A surface that mixes exposed hydrophobic side chains with many lysines and arginines poses a double problem: a binder has to cover the greasy parts without stranding charges away from water. The target here, large ribosomal subunit protein uL23 from the Parcubacteria group, presents such a surface to an 87-residue minibinder. Nothing is measured experimentally; all structures and binding effects are computational predictions.

Target sequence: MAQIAHNIKRSSQMLIKPHITERASILSEKGAYVFVASERATKRDIAHAVKELYNVTPVKVNVISVPSKRRIGRRGIRGVRPGFKKAIIFLKPGEKIDLG

Starting binder: DKYAEEFEKLLEKIYKNNDDLEFKIFVFIFLDIFEDYFEDIIEEDEVSEETIKKFQAVKRFLEKLAEEYEDENSMEEFIKEIKKILQ

Predicted structure:
């Protein structure tokens, strides 16, 4: 019980949220699903997270790193948008992830 | 034009690490990333109107490719066209 909850919590930290857009919907018809992932997540981390959270095993994972970006806030105060990764999850034909 | 150079390096890195993606999938994901990048730089004091116009032209090119039913362009031609727009 505690081990399963810990694993789910860890997977949620690696695989942050689904990327839900009109384009992402088109991609899902091709068996490809897009997620926002932690900058420190590897392909292996992401694959494990998908299995833990959605009970499917990806056949392929592609990762695109989005670098951190400096930005200027109000009154000239500088901030940093942390980097993150976009993960593209490919499933077998017939499998799908139900994102609601 | 440091924004154009920075973006070209990002494009090359994404392509190099993901050359196994279907072209149409790559275009959709790249347009998404491009829009995020463009949103960020439009707020910066140093970005020129000329750079903004170039990035708007890249956006139109990507949107056209995303809408096309069939596309005969290669990934290399795609990258070449973006670099040409940004010159």
């Amino acid at each position: 019980m505690a081990q399963i909850a810990h694993n789910i919590k860890r997977s949620s930290q690696m695989l942050i949220k689904p990327h839900i857009t009109e384009r992402a919907s088109i991609l899902s018809e091709k068996g490809a699903y897009v997620f926002v992932a932690s900058e420190r997540a590897t392909k292996r981390d992401i694959a494990h997270a998908v299995k833990e959270l959605y009970n499917v095993t990806p056949v392929k994972v592609n990762v695109i790193s989005v670098p951190s970006k400096r930005r200027i806030g109000r009154r000239g105060i500088r901030g940093v948008r942390p980097g993150f990764k976009k993960a593209i999850i490919f499933l077998k034909p017939g499998e799908k992830i139900d994102l609601g | 034009d440091k924004y154009a150079e920075e973006f070209e390096k990002l494009l090359e890195k994404i392509y190099k690490n993901n050359d196994d993606l279907e072209f149409k999938i790559f275009v959709f994901i790249f347009l998404d990333i491009f829009e995020d990048y463009f949103e960020d730089i439009i707020e910066e004091d140093e970005v020129s109107e000329e750079t903004i116009k170039k990035f708007q032209a890249v956006k139109r090119f990507l949107e056209k490719l995303a809408e096309e039913y069939e596309d005969e362009n290669s990934m290399e031609e795609f990258i070449k066209e973006i670099k040409k727009i940004l010159q």

The binder's second helix lays I25, F28, I29 and I33 across a patch that includes target L27, I64, I88 and F90. Around it, acidic binder residues meet target R23, K60, K69, R81 and K86. Every replacement is made in the binder, and each mutant is compared with the template, the best design so far.

## Mutant 1: L21 and L31

L21→M + L31→G leaves the binder holding the target less tightly, by prediction. L21 rests against target N62 and F90, whereas methionine keeps only N62. Glycine gives up most of L31's contact with target R23 and may also loosen the helix. Either loss could matter, and the template stays.

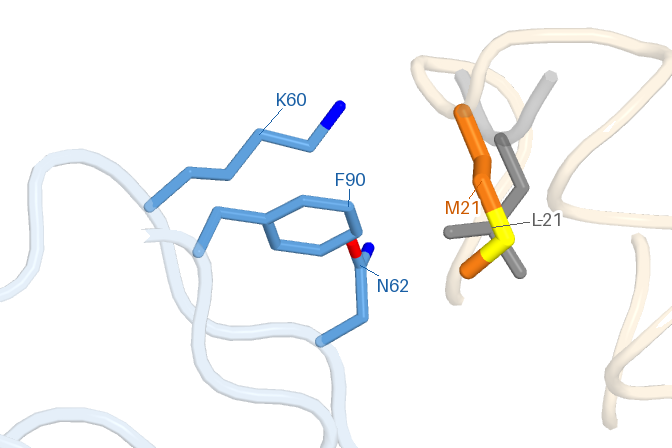
L21→M beside target K60, N62 and F90, with the old side chain gray, the new one orange and target residues blue. Each close-up shows one of several predicted models, with close polar atoms joined by dashes; a bond that most other predictions lack is treated as absent in the text.

## Mutant 2: D32 and I41

Under D32→T + I41→E, predicted affinity falls sharply. D32 hydrogen-bonds to target H19 and forms salt bridges with target R23 and K86, while I41 only grazes the target. The mutant cannot be placed reliably, but removing a carboxylate with three partners is the likelier cause.

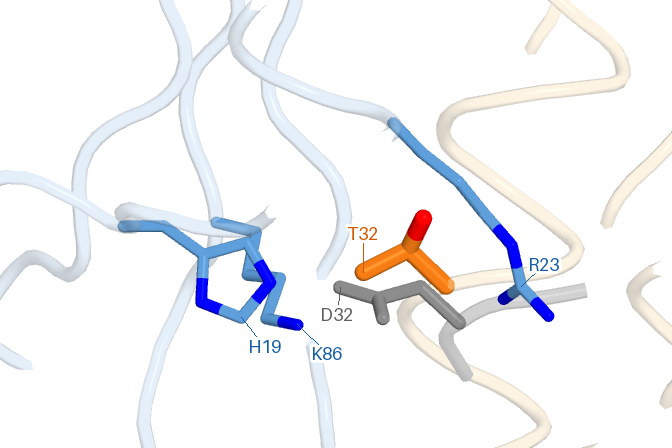
D32→T with target H19, R23 and K86.

## Mutant 3: E6 and E44

Carrying E6→D + E44→D, the binder is expected to attach about as firmly as before. Both glutamates pair with target K69, and neither shorter aspartate keeps that bridge. New packing may compensate: L10 meets target V66, and I33 and D36 meet target F84. The template is unchanged.

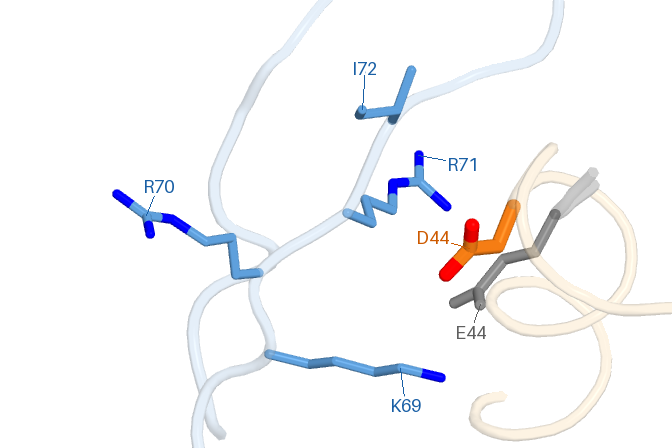
E44→D near target K69, R70, R71 and I72.

## Mutant 4: D20 and D45

Consider D20→S + D45→E, which is predicted to hurt binding badly. From its loop, D20 holds target K60 through a salt bridge and a backbone hydrogen bond, and also hydrogen-bonds to target N62. D45 hardly reaches the target. No dependable pose emerges, plausibly because serine cannot supply D20's charge.

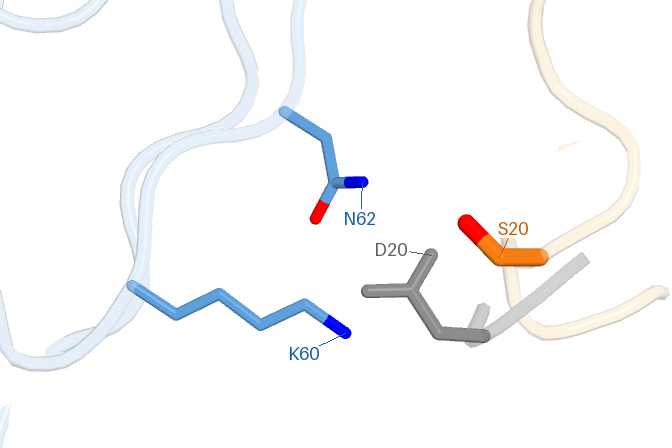
D20→S with target K60 and N62.

## Mutant 5: N18 and E46

N18→S + E46→L probably leaves the binder far more loosely bound, the prediction suggests. N18 hydrogen-bonds to target N62, and E46 has no lasting partner. Serine may be too short for that bond, but the mutant's placement is uncertain and the leucine could also be responsible.

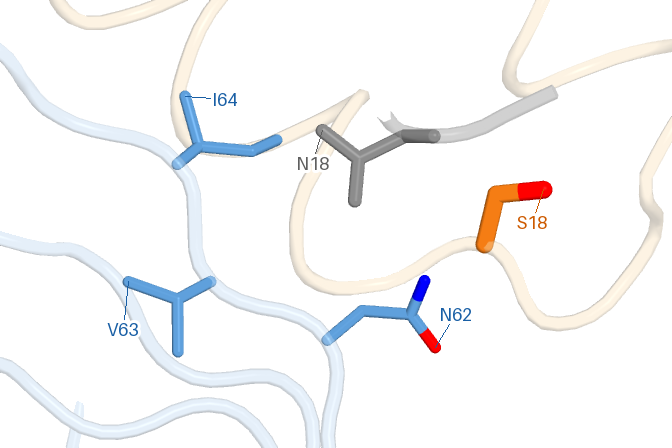
N18→S laid onto the template's pose, near target N62, V63 and I64.

## Mutant 6: F28 and I33

Under F28→L + I33→V, computed affinity goes up. L28 keeps the phenylalanine's contacts with target I26 and L27 and adds target R23. Position 33 trades target I64 for K86, and binder K24 now lies against target K30. Smaller hydrophobic side chains may let the helix seat better, though neither is tested alone. Both enter the template.

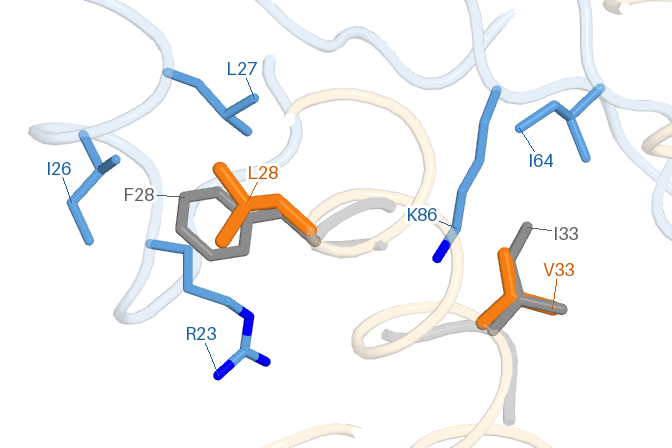
F28→L + I33→V among target R23, I26, L27, I64 and K86.

## Mutant 7: N18 and E44

With N18→E + E44→R, the binder is predicted to attach less firmly. E18 keeps a hydrogen bond to target N62 and gains a salt bridge to target K43, but loses the template's bond to the backbone of target V63. R44 finds no partner, while binder E6 and D40 lose bridges to target K69 and R81. An added positive charge may unsettle this basic region.

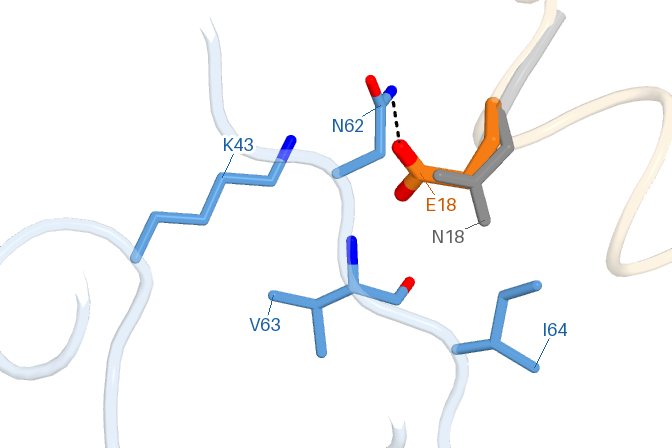
N18→E with target K43, N62, V63 and I64.

## Mutant 8: D32 and D40

Let's talk about D32→E + D40→Q. It helps predicted binding. In the template, D32 bridges only to target R23; glutamate, one methylene longer, keeps that bridge and hydrogen-bonds to target H19 and T21. Q40 gives up salt bridges to target R71 and R81, instead lying against target R81 and F84 and hydrogen-bonding to the backbone of target P82. Extra reach plausibly helps at both sites, though the credit cannot be divided. Both replacements are carried forward.

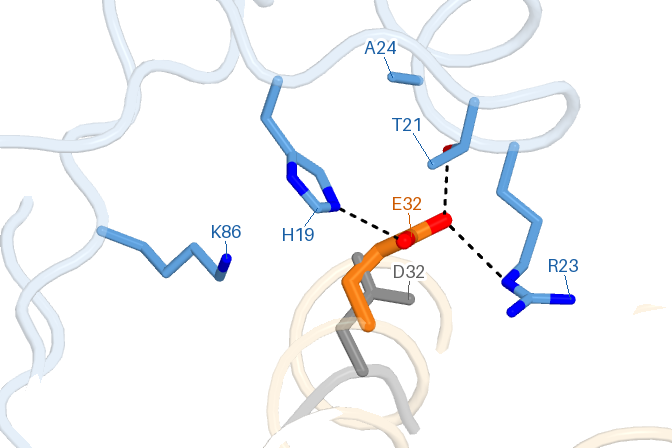
D32→E with target H19, T21, R23 and K86.

## Mutant 9: N17 and E46

N17→Q + E46→L leaves the modelled binder gripping much less tightly. Position 17 has no steady contact before or after, and position 46 still only brushes target I72. Elsewhere, Y37 loses target V66 and E6 gains a bridge to target K69. These contacts do not explain so large a drop.

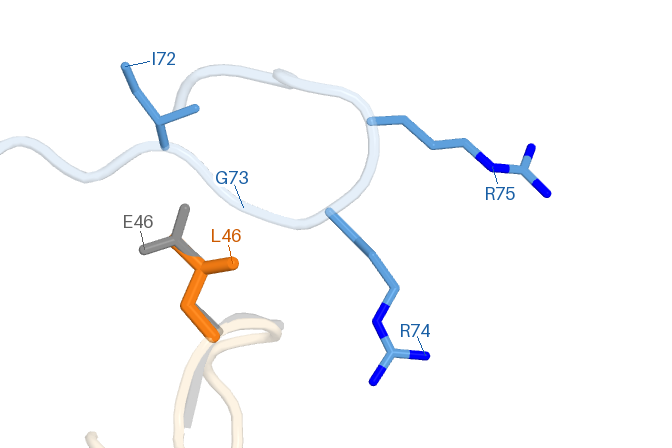
E46→L near target I72, G73, R74 and R75.

## Mutant 10: I25 and E44

Under I25→L + E44→D, predicted affinity drops steeply. Position 25 moves from target F90 to K30, and D44 loses the bridge that E44 now makes to target R81. The whole binder shifts: I29 picks up target F90, but E6 and L10 lose their contacts. Either replacement might start that movement.

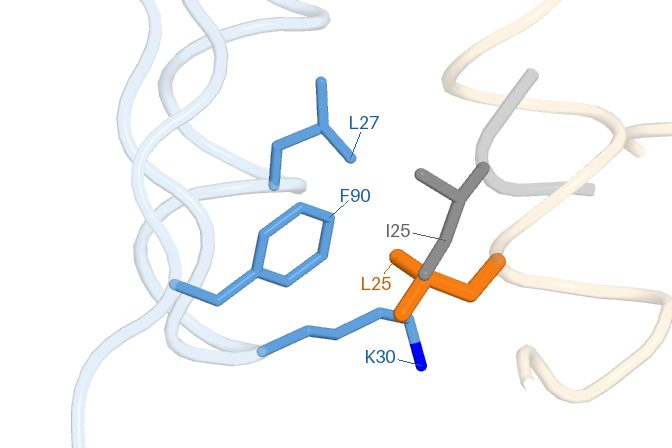
I25→L with target L27, K30 and F90.

## Mutant 11: Q40 and E44

Carrying Q40→D + E44→D, the binder is expected to hold on less firmly. D40 regains a salt bridge with target R81 but loses target F84 and the backbone bond to target P82. Meanwhile, binder positions 6 and 44 both lose their bridges to that arginine. One new ion pair apparently cannot repay these losses.

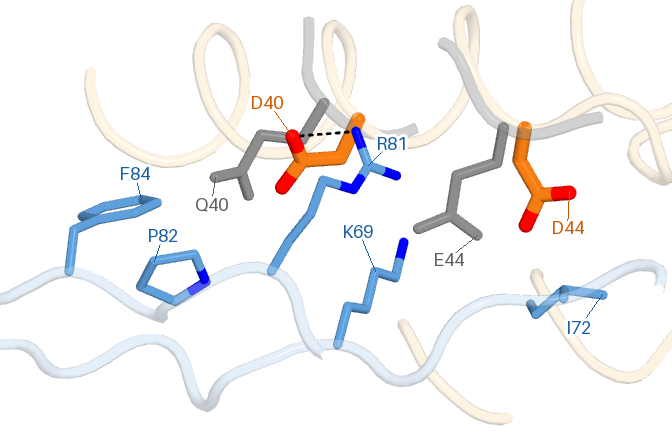
Q40→D + E44→D near target I72, R81, P82 and F84.

## Mutant 12: K13 and I25

Take K13→Q + I25→L, which greatly weakens computed binding. Position 13 has no steady target contact either way, and L25 still meets target F90, although E32 loses some packing against target H19. The contacts explain little. Still, two large losses now share I25→L, suggesting that isoleucine's branching matters here.

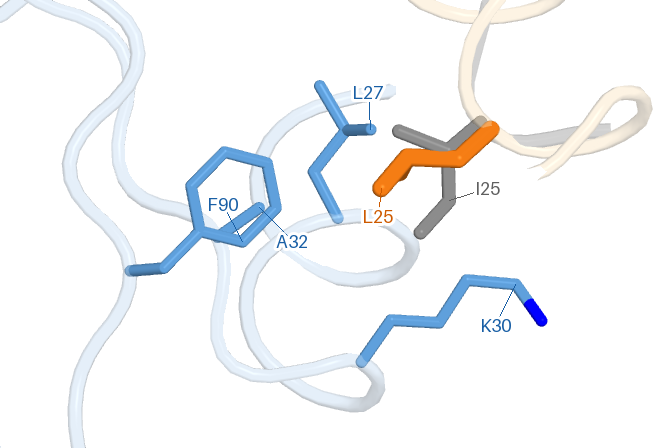
I25→L beside target L27, K30, A32 and F90.

## Mutant 13: K13 and N17

K13→Q + N17→Q is predicted to leave the binder less tightly bound. Neither position engages the target steadily, before or after, so direct contacts offer no explanation. The loss is milder than in mutants 9 and 12, which hints that E46→L and I25→L carry costs of their own.

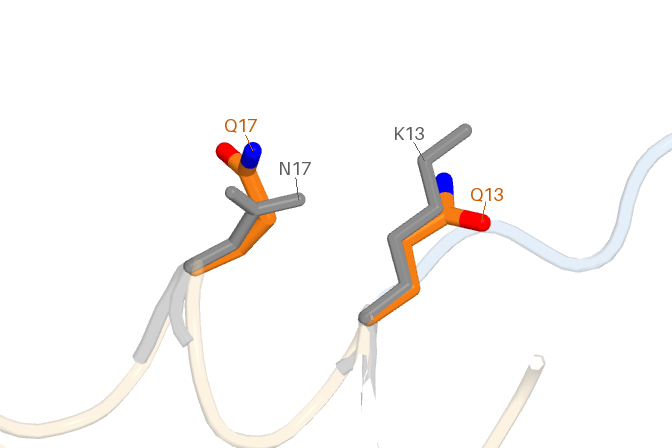
K13→Q + N17→Q, with no target residue close enough to draw.

## Mutant 14: E6 and E44

Under E6→L + E44→K, modelled affinity plunges. Both template glutamates pair with target R81, and E6 also leans on target K69. The mutant has no trustworthy pose. Removing one negative charge and reversing another probably spoils the attraction to this basic loop.

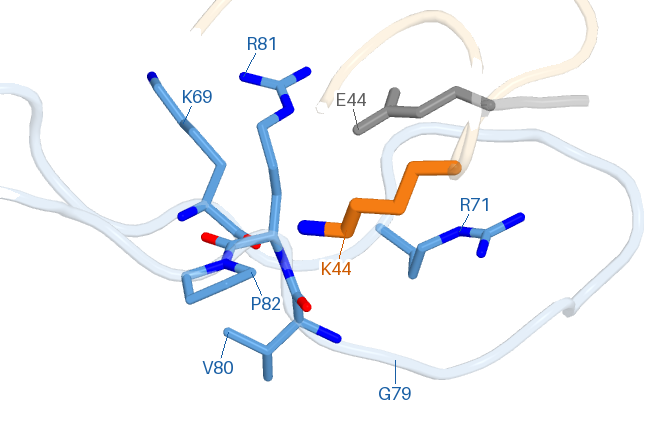
E44→K laid onto the template's pose, near target K69, R71 and R81.

## Mutant 15: E35 and Q40

Bearing E35→Q + Q40→H, the binder is predicted to attach far less firmly. Glutamine cannot reproduce E35's salt bridge to target R23, and a histidine ring may fit poorly where Q40 meets target R81, P82 and F84. Without a reliable placement, both explanations remain inferences.

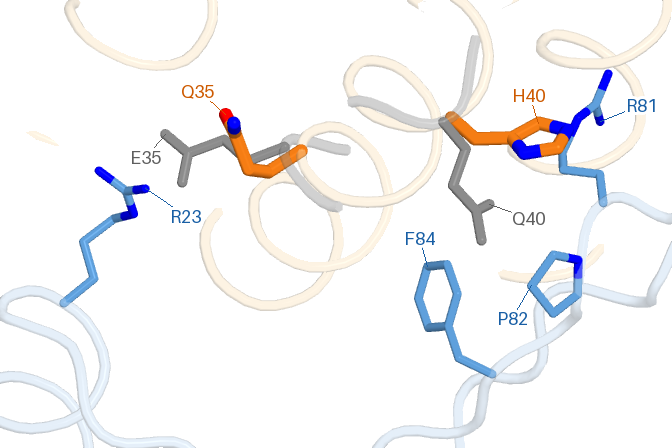
E35→Q + Q40→H laid onto the template's pose, with target R23, R81, P82 and F84.

## Mutant 16: E35 and E46

Now for E35→D + E46→H, which leaves predicted binding about the same. D35 preserves the salt bridge to target R23, and H46, like the glutamate, merely skims target I72. Charge seems to matter more than length at position 35. Neither replacement is kept.

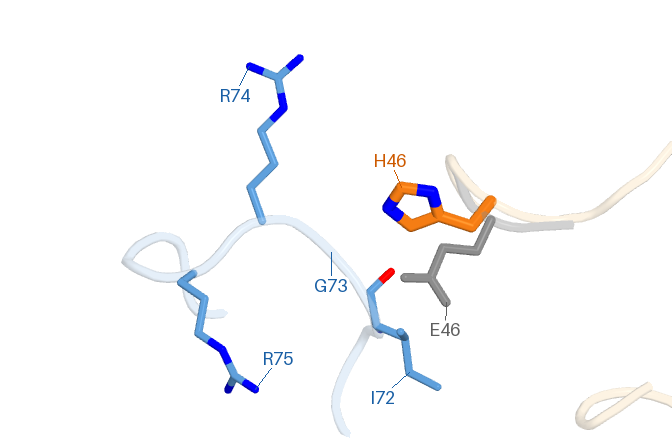
E46→H near target I72, G73, R74 and R75.

## Mutant 17: D20 and I29

D20→E + I29→Q is expected to leave the binder much less tightly bound. I29 nestles among target L27, I64 and I88, where a polar amide would probably be costly to bury. Lengthening D20 could also disturb its bonds to target K60 and N62. No convincing pose is found, and the two effects cannot be separated.

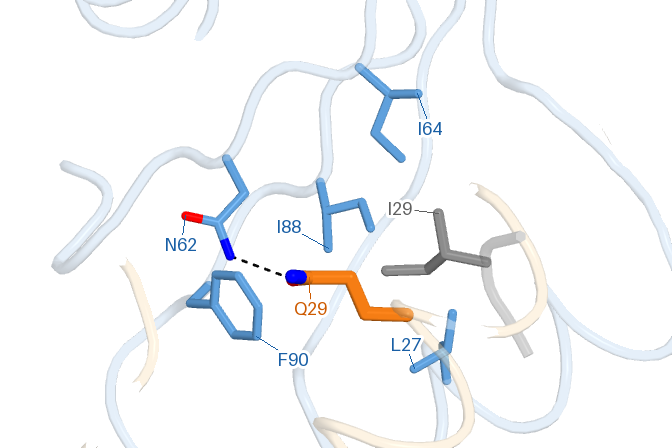
I29→Q among target L27, I64, I88 and F90.

## The resulting design

The best design is mutant 8, which carries F28→L + D32→E + I33→V + D40→Q relative to the start. It is predicted to bind far better than the starting binder, and its interface is modelled with confidence.

Final binder: DKYAEEFEKLLEKIYKNNDDLEFKIFVLIFLEVFEDYFEQIIEEDEVSEETIKKFQAVKRFLEKLAEEYEDENSMEEFIKEIKKILQ

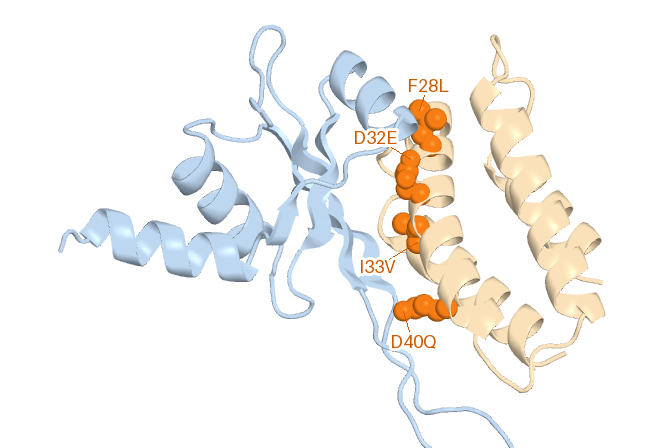
The final complex, with the target pale blue, the binder pale orange and the side chains that differ from the start as orange spheres.

The predictions favor a hydrophobic center on the binder's second helix: I25 on target F90, L28 on target R23 and L27, I29 among target L27, I64 and I88, and V33 on target I64 and F84. Modest aliphatic side chains suit this patch, and their shape appears to count.

Around that center, they favor acids facing the target's basic residues: D20 at target K60, E32 and either acid at position 35 at target R23, D36 at target K86, and E6 and E44 at target R81. Hydrogen bonds complete the fit, with E32 long enough to reach target H19 and T21, and the neutral amides N18 and Q40 meeting the target backbone at V63 and P82.

They disfavor removing or reversing those negative charges, putting a polar group at position 29, and using leucine at 25 or 46. Even positions without steady contacts, such as 13 and 17, are not necessarily free to change. Because every mutant pairs two replacements, each single-position preference remains an inference.